# Editing a minibinder against a cupin barrel protein

The target was a Cupin 2 conserved barrel domain protein from Pseudomonadota.

Target sequence: MIVHRADPGDEFATRERCHITELLNHARNPALSVARCRVEPGVTTELHALTATAEIYVLIEGAAQMDDGTGLWRPVAAMDCIEIAAGAPQRIRNTGPRDLVFLAICTPRFLPPAYRPLE

Starting binder sequence: RKKHRARFEVYEDDDGNLRLAVYDEDGEQVADIKMHGYDPGDLDEITEEDAAAVARQYGLDVA

Predicted complex (target, then binder):
């Protein structure tokens, strides 16, 4: 059993306007990664796809809408689990007054070259 | 905003983290950022695309 304890000071902001804390992501576990994502009120993340990488969002806190590249925004809320196929377009926007928090689980583990901006 | 042909140096810091030093075409360091998701065991496998992707992740404008 290995406990990975995230340091809140390791949170970093990305070009996609998302604040990321890596909870689990290292070469010894190539099968998946887990990141905590925090999106400020009123922010829409960049439309993108992950090459050869499936992703699951688990909503933790806040109110949001998601778009799969069609322009049809779908509401999502805490405890929702969103399955995103490898290569599928995705973006999320925080429609609430507080930080939106969700987990991003990638299979296989996320590495930056997988990120493909679409806009 | 100017696009530059960036130069990269990947190194391991004293804490065992991989970091990316980014230099402009004049040789000045413009960034030193953590390569999240990479381990020291990855050092020999890190390509220019890995470095460029990390730089883009931080919003650095690289060619």

All structures were computer models, and the effects on binding were predicted from them rather than measured.

## Design 1: Tyr38 to Asn

The binder's Tyr38, a loop residue resting against the target's Leu111 and Pro112, was changed to Asn. The predicted effect was strongly negative, and the starting sequence remained the running best. The variant could not be placed reliably on the target. A small polar amide was probably a poor substitute for a broad ring on this nonpolar patch.

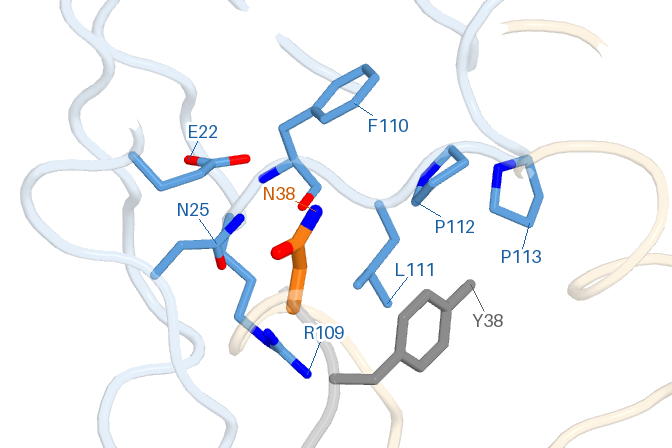
Tyr38 to Asn, laid onto the earlier pose, with the old side chain in gray, the new one in orange and target residues, including Leu111 and Pro112, in blue. Each close-up shows one of several predicted models, with close polar atoms joined by dashes; the text goes by what most predictions agree on, which may be fewer bonds.

## Design 2: Gly37 to Asn

Asn replaced Gly37, whose backbone hydrogen-bonded from the same loop to the target's Arg109. This design was predicted to bind better and became the running best.

Asn37 kept the backbone bond, added a hydrogen bond to the target's Glu22 and lay against its Phe110 and Pro112. The binder's His36 also gained a hydrogen bond to the backbone of the target's Asp10. The new side chain may have helped directly or by settling its neighbor.

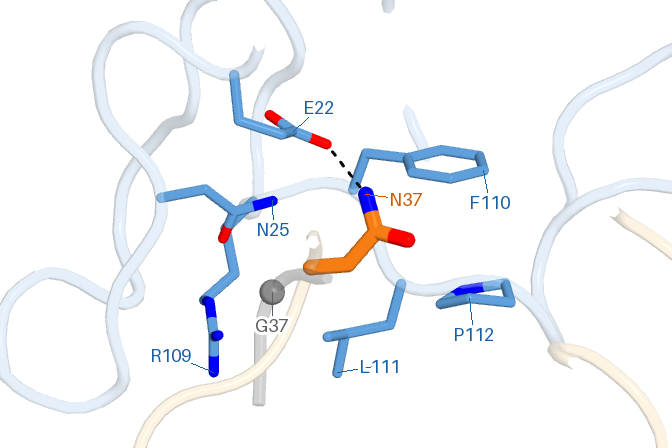
Gly37 to Asn, beside the target's Glu22, Arg109, Phe110 and Pro112.

## Design 3: Tyr38 to Ile and Arg56 to Asp

Tyr38, on the target's Leu111 and Pro112, became Ile, while Arg56, a helix residue that only grazed the target's Arg15, became Asp. The result was expected to be a far weaker binder, and neither edit was kept. No dependable binding arrangement emerged. Losing the ring was a plausible cause, although the charge reversal could also have contributed.

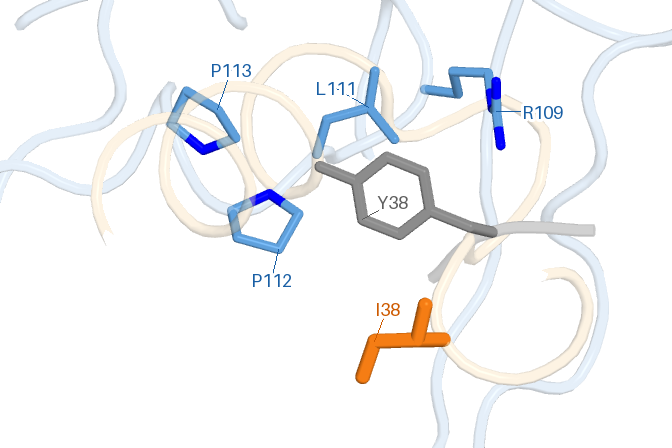
Tyr38 to Ile, superimposed on the earlier pose near the target's Leu111 and Pro112.

## Design 4: His36 to Leu and Val54 to Tyr

Leu replaced the loop residue His36, which touched the target's Asp10 and Phe12 and hydrogen-bonded to the Asp10 backbone. In the helix, Tyr replaced Val54, which sat against the target's Pro112. The pair was predicted to bind far worse than the running best and was dropped.

The modelled complex was too uncertain to interpret. Leu lacked the polar ring of His, and Tyr may have been too bulky for the space around Val54, but the effects could not be separated.

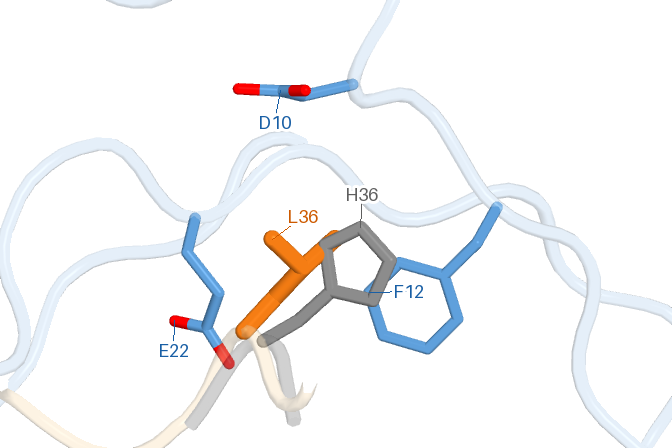
His36 to Leu, laid onto the earlier pose with the target's Asp10, Phe12 and Glu22.

## Design 5: Gly41 to Glu

The loop residue Gly41, in only faint contact with the target's Ala27, was changed to Glu. The predicted effect was positive, so the running best now carried Asn37 and Glu41.

Glu41 lay against the target's Arg28 and formed a salt bridge with it. Elsewhere, the binder's Arg56 gained a backbone hydrogen bond to the target's Arg15. The likely benefit was an acidic side chain reaching a positive charge that Gly had left unused.

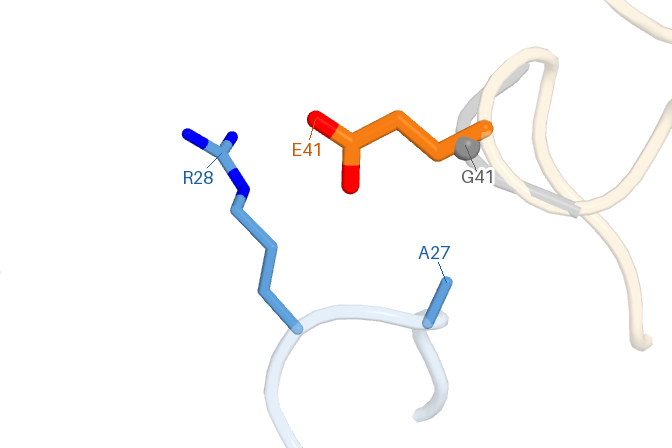
Gly41 to Glu, beside the target's Ala27 and Arg28.

## Design 6: Lys34 to Tyr

On the binder's third strand, Tyr replaced Lys34, which formed a salt bridge with the target's Asp10. This variant was expected to be a much weaker binder and was set aside. Its position on the target was unresolved. A neutral ring could not supply the positive charge, which probably accounted for part of the loss.

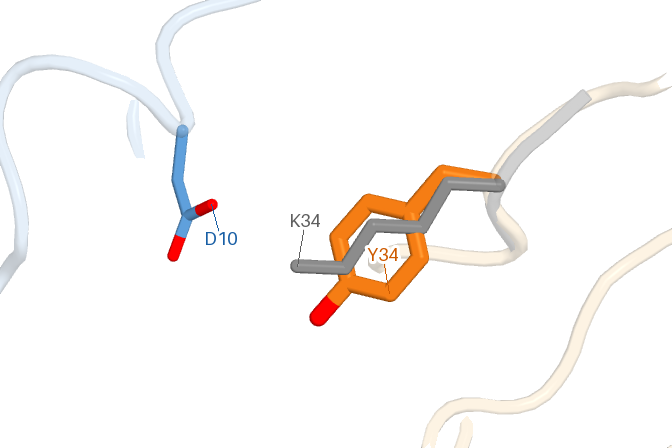
Lys34 to Tyr, superimposed on the earlier pose next to the target's Asp10.

## Design 7: Tyr38 to Glu

Glu took the place of Tyr38, the loop residue covering the target's Leu111 and Pro112. Predicted binding was far worse, leaving the running best unchanged. No trustworthy complex was obtained. Burying a carboxylate against nonpolar groups is costly because it must shed water, and this may have compounded the loss of the ring.

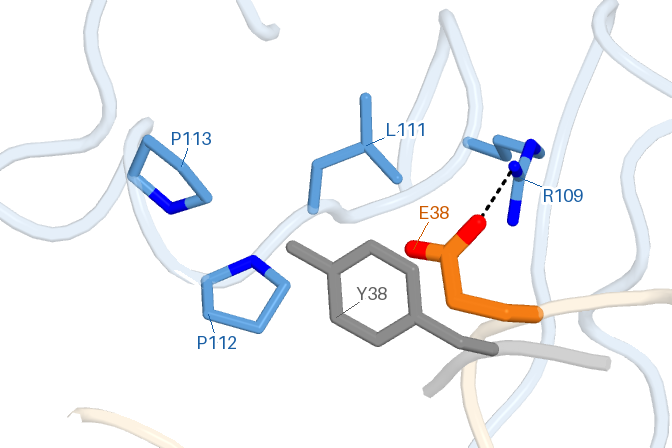
Tyr38 to Glu, with the target's Arg109, Leu111, Pro112 and Pro113.

## Design 8: His36 to Tyr and Glu49 to Asp

His36, which met the target's Phe12 and bonded to its Asp10 backbone, became Tyr. Glu49, a helix residue touching the target's Pro113, was shortened to Asp. Together the edits had a large negative predicted effect, and both were discarded. The binder had no convincing placement. Either a larger ring at position 36 or a shorter reach at 49 could have disturbed the fit.

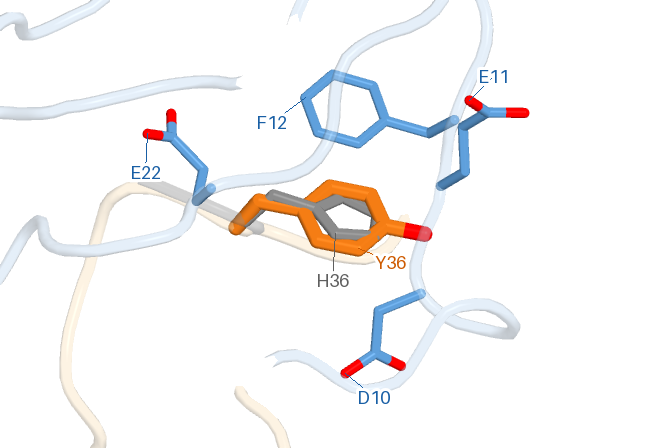
His36 to Tyr, among the target's Asp10, Glu11, Phe12 and Glu22.

## Design 9: Asn37 to His and Tyr58 to Phe

His replaced Asn37, which hydrogen-bonded to the target's Glu22 and Arg109 and touched its Phe110 and Pro112. Phe replaced Tyr58, a helix residue lying against the target's Phe12. Predicted binding was about the same, and the running best stood.

Both new residues preserved the old contacts, which may explain the tolerance. Elsewhere, the binder's His36 and Asp39 lost their hydrogen bonds to the target's backbone, and its Gln57 lost contact with Phe12, at no evident net cost.

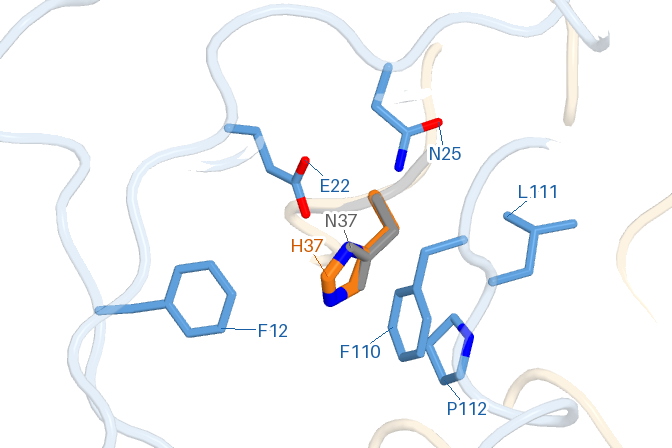
Asn37 to His, near the target's Glu22, Phe110 and Pro112.

## Design 10: His36 to Ile

His36, with its bond to the target's Asp10 backbone and its contact with Phe12, was changed to Ile. The design was predicted to bind far worse and was not carried forward. It gave no reliable bound structure. Since this edit came alone, it suggested that nonpolar bulk could not replace the flat shape or hydrogen bonding of His.

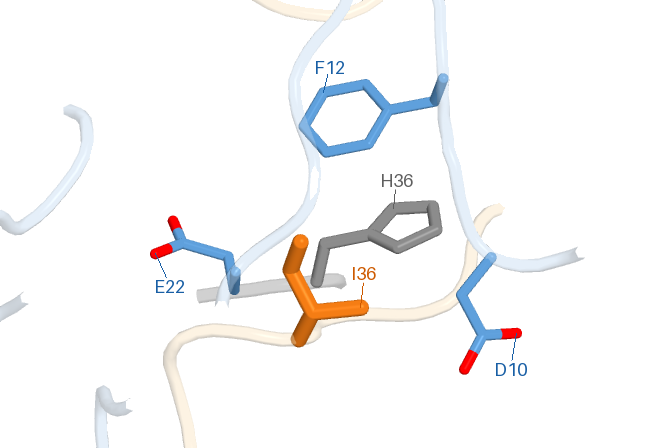
His36 to Ile, beside the target's Asp10, Phe12 and Glu22.

## Design 11: Tyr38 to Leu

Leu was substituted for Tyr38 where the loop met the target's Leu111 and Pro112. A much weaker binder was expected, so Tyr stayed. The binding geometry was again uncertain. Taken with Asn, Glu and the paired Ile edit, this suggested that the site needed the size and shape of Tyr as well as a nonpolar surface.

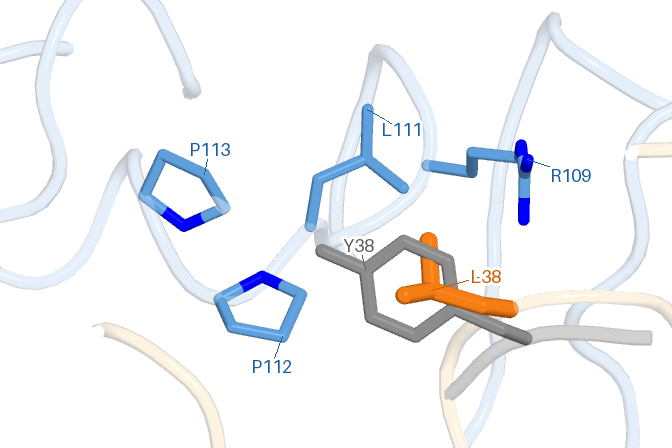
Tyr38 to Leu, near the target's Leu111, Pro112 and Pro113.

## Design 12: Lys34 to Arg

Lys34, the strand residue paired with the target's Asp10, became Arg. The predicted effect was negative, though milder than with Tyr, and Lys was retained.

Arg34 preserved the salt bridge. However, the binder's Asp39 and Arg56 lost their hydrogen bonds to the target's Ala27 and Arg15, respectively, and its Asp50 no longer touched the target's Pro113. The larger charged group may have nudged the binder out of position.

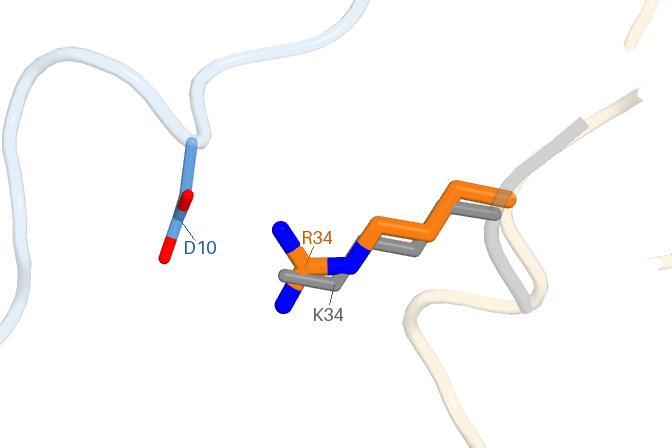
Lys34 to Arg, next to the target's Asp10.

## Design 13: His36 to Tyr

Tyr replaced His36, this time alone, at the loop site contacting the target's Asp10 backbone and Phe12. The variant was predicted to bind far worse, and the running best kept His. No credible complex was found. This edit was therefore damaging without the Asp49 of design 8, perhaps because the site required a ring that was both compact and polar.

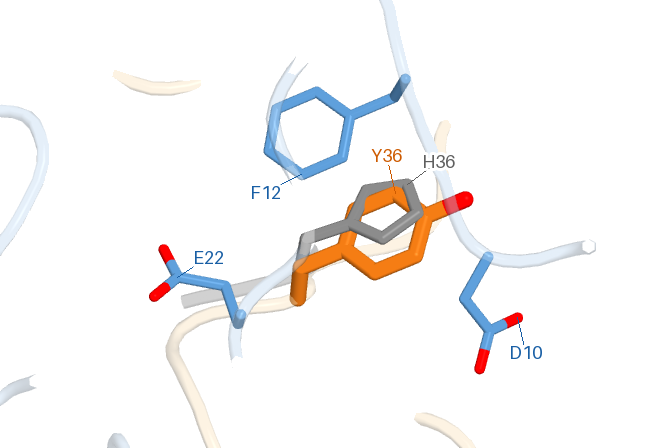
His36 to Tyr, with the target's Asp10, Phe12 and Glu22.

## Design 14: Tyr58 to Arg

In the helix, Tyr58, which rested on the target's Phe12, was changed to Arg. This design was expected to be a stronger binder, and Arg58 joined Asn37 and Glu41 in the running best.

Arg58 still lay against Phe12. The binder's His36 gained packing against the target's Asp10, while Arg56 lost its backbone bond to the target's Arg15. A positive group can interact favorably with an aromatic face, which might explain the gain, but the contacts did not establish this.

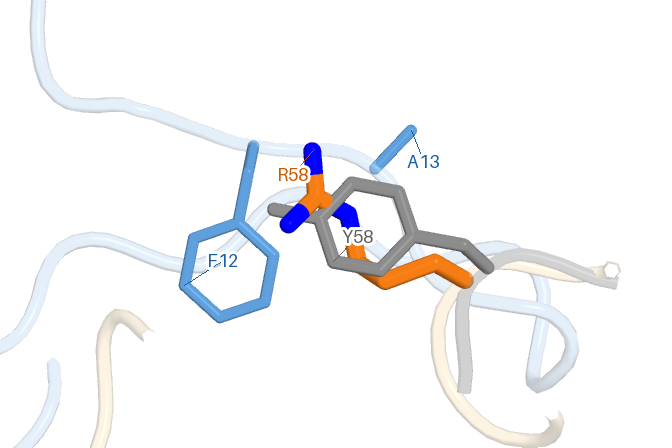
Tyr58 to Arg, beside the target's Phe12 and Ala13.

## Design 15: Asn37 to Gly and Asp42 to Ile

Asn37, in contact with the target's Glu22, Arg109, Phe110 and Pro112, returned to Gly. The loop residue Asp42, which formed a salt bridge with Arg109, became Ile. The predicted effect was positive, and both edits entered the running best.

Gly37 retained only the backbone bond to Arg109, and Ile42 settled against the target's Ala27. The binder also lost the His36 hydrogen bond to the target's Asp10 and the contacts of Glu49 and Asp50 with its Pro113. New nonpolar packing may have outweighed these losses, but neither edit was tested alone in this background.

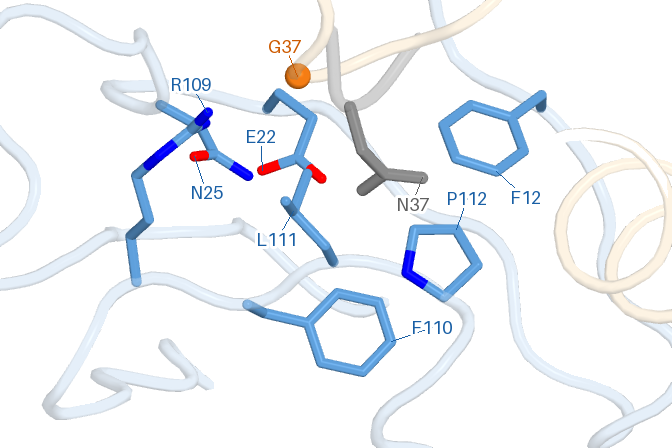
Asn37 to Gly, near the target's Glu22, Arg109, Phe110 and Pro112.

## Design 16: Gly37 to His

His replaced Gly37, which held the target's Arg109 through a backbone hydrogen bond. The predicted effect was roughly neutral, so Gly stayed.

His37 kept that bond, hydrogen-bonded to the target's Glu22 and pressed against Glu22, Phe110 and Pro112. Meanwhile, the binder's Asp39 and Gln57 lost contact with the target's His26 and Phe12, respectively. Local gains may have been cancelled by losses elsewhere.

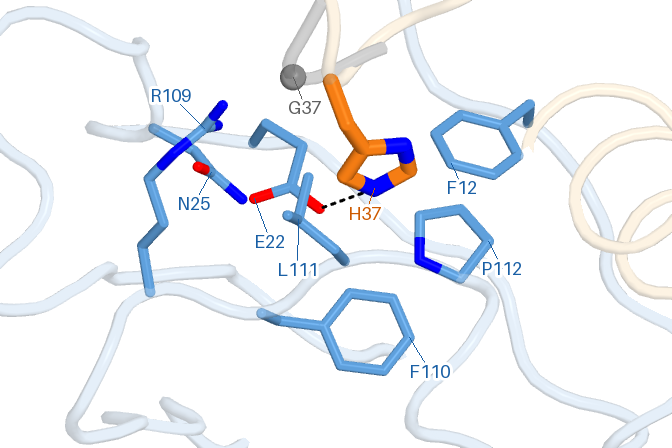
Gly37 to His, among the target's Glu22, Arg109, Phe110 and Pro112.

## The final design

Design 15 was the best overall and was predicted to bind far better than the start, with a confidently modelled interface. Its net edits were Gly41 to Glu, Asp42 to Ile and Tyr58 to Arg.

Final binder sequence: RKKHRARFEVYEDDDGNLRLAVYDEDGEQVADIKMHGYDPEILDEITEEDAAAVARQRGLDVA

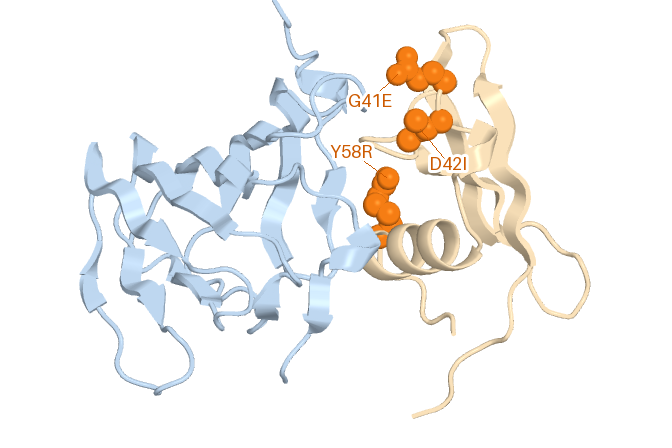
The final complex, with the target in pale blue, the binder in pale orange and the side chains that differ from the start as orange spheres.

## What the predictions favored

The interface depended on the binder's Lys34, His36 and Tyr38. The predictions favored Lys opposite the target's Asp10, the compact polar ring of His beside its Phe12, and the broad ring of Tyr over its Leu111 and Pro112. His36 lacked its Asp10 hydrogen bond in the final model, so its shape may have mattered more than that bond.

Further along the loop, they favored an acidic residue at position 41 for the target's Arg28. Nonpolar Ile42 against the target's Ala27 was favored together with Gly37. Position 37 accepted Gly, Asn or His, each keeping the backbone bond to the target's Arg109.

In the binder's helix, Arg58 was preferred to Tyr against the target's Phe12. Small nonpolar Ala53 and Val54 met the target's Pro112, while Gln57, like Asp39 in the loop, bonded to the target's backbone, though none of these was edited alone.

The predictions argued against aliphatic or small polar residues and Glu at position 38, aliphatic residues or Tyr at 36, and Tyr or even the similarly charged Arg at 34.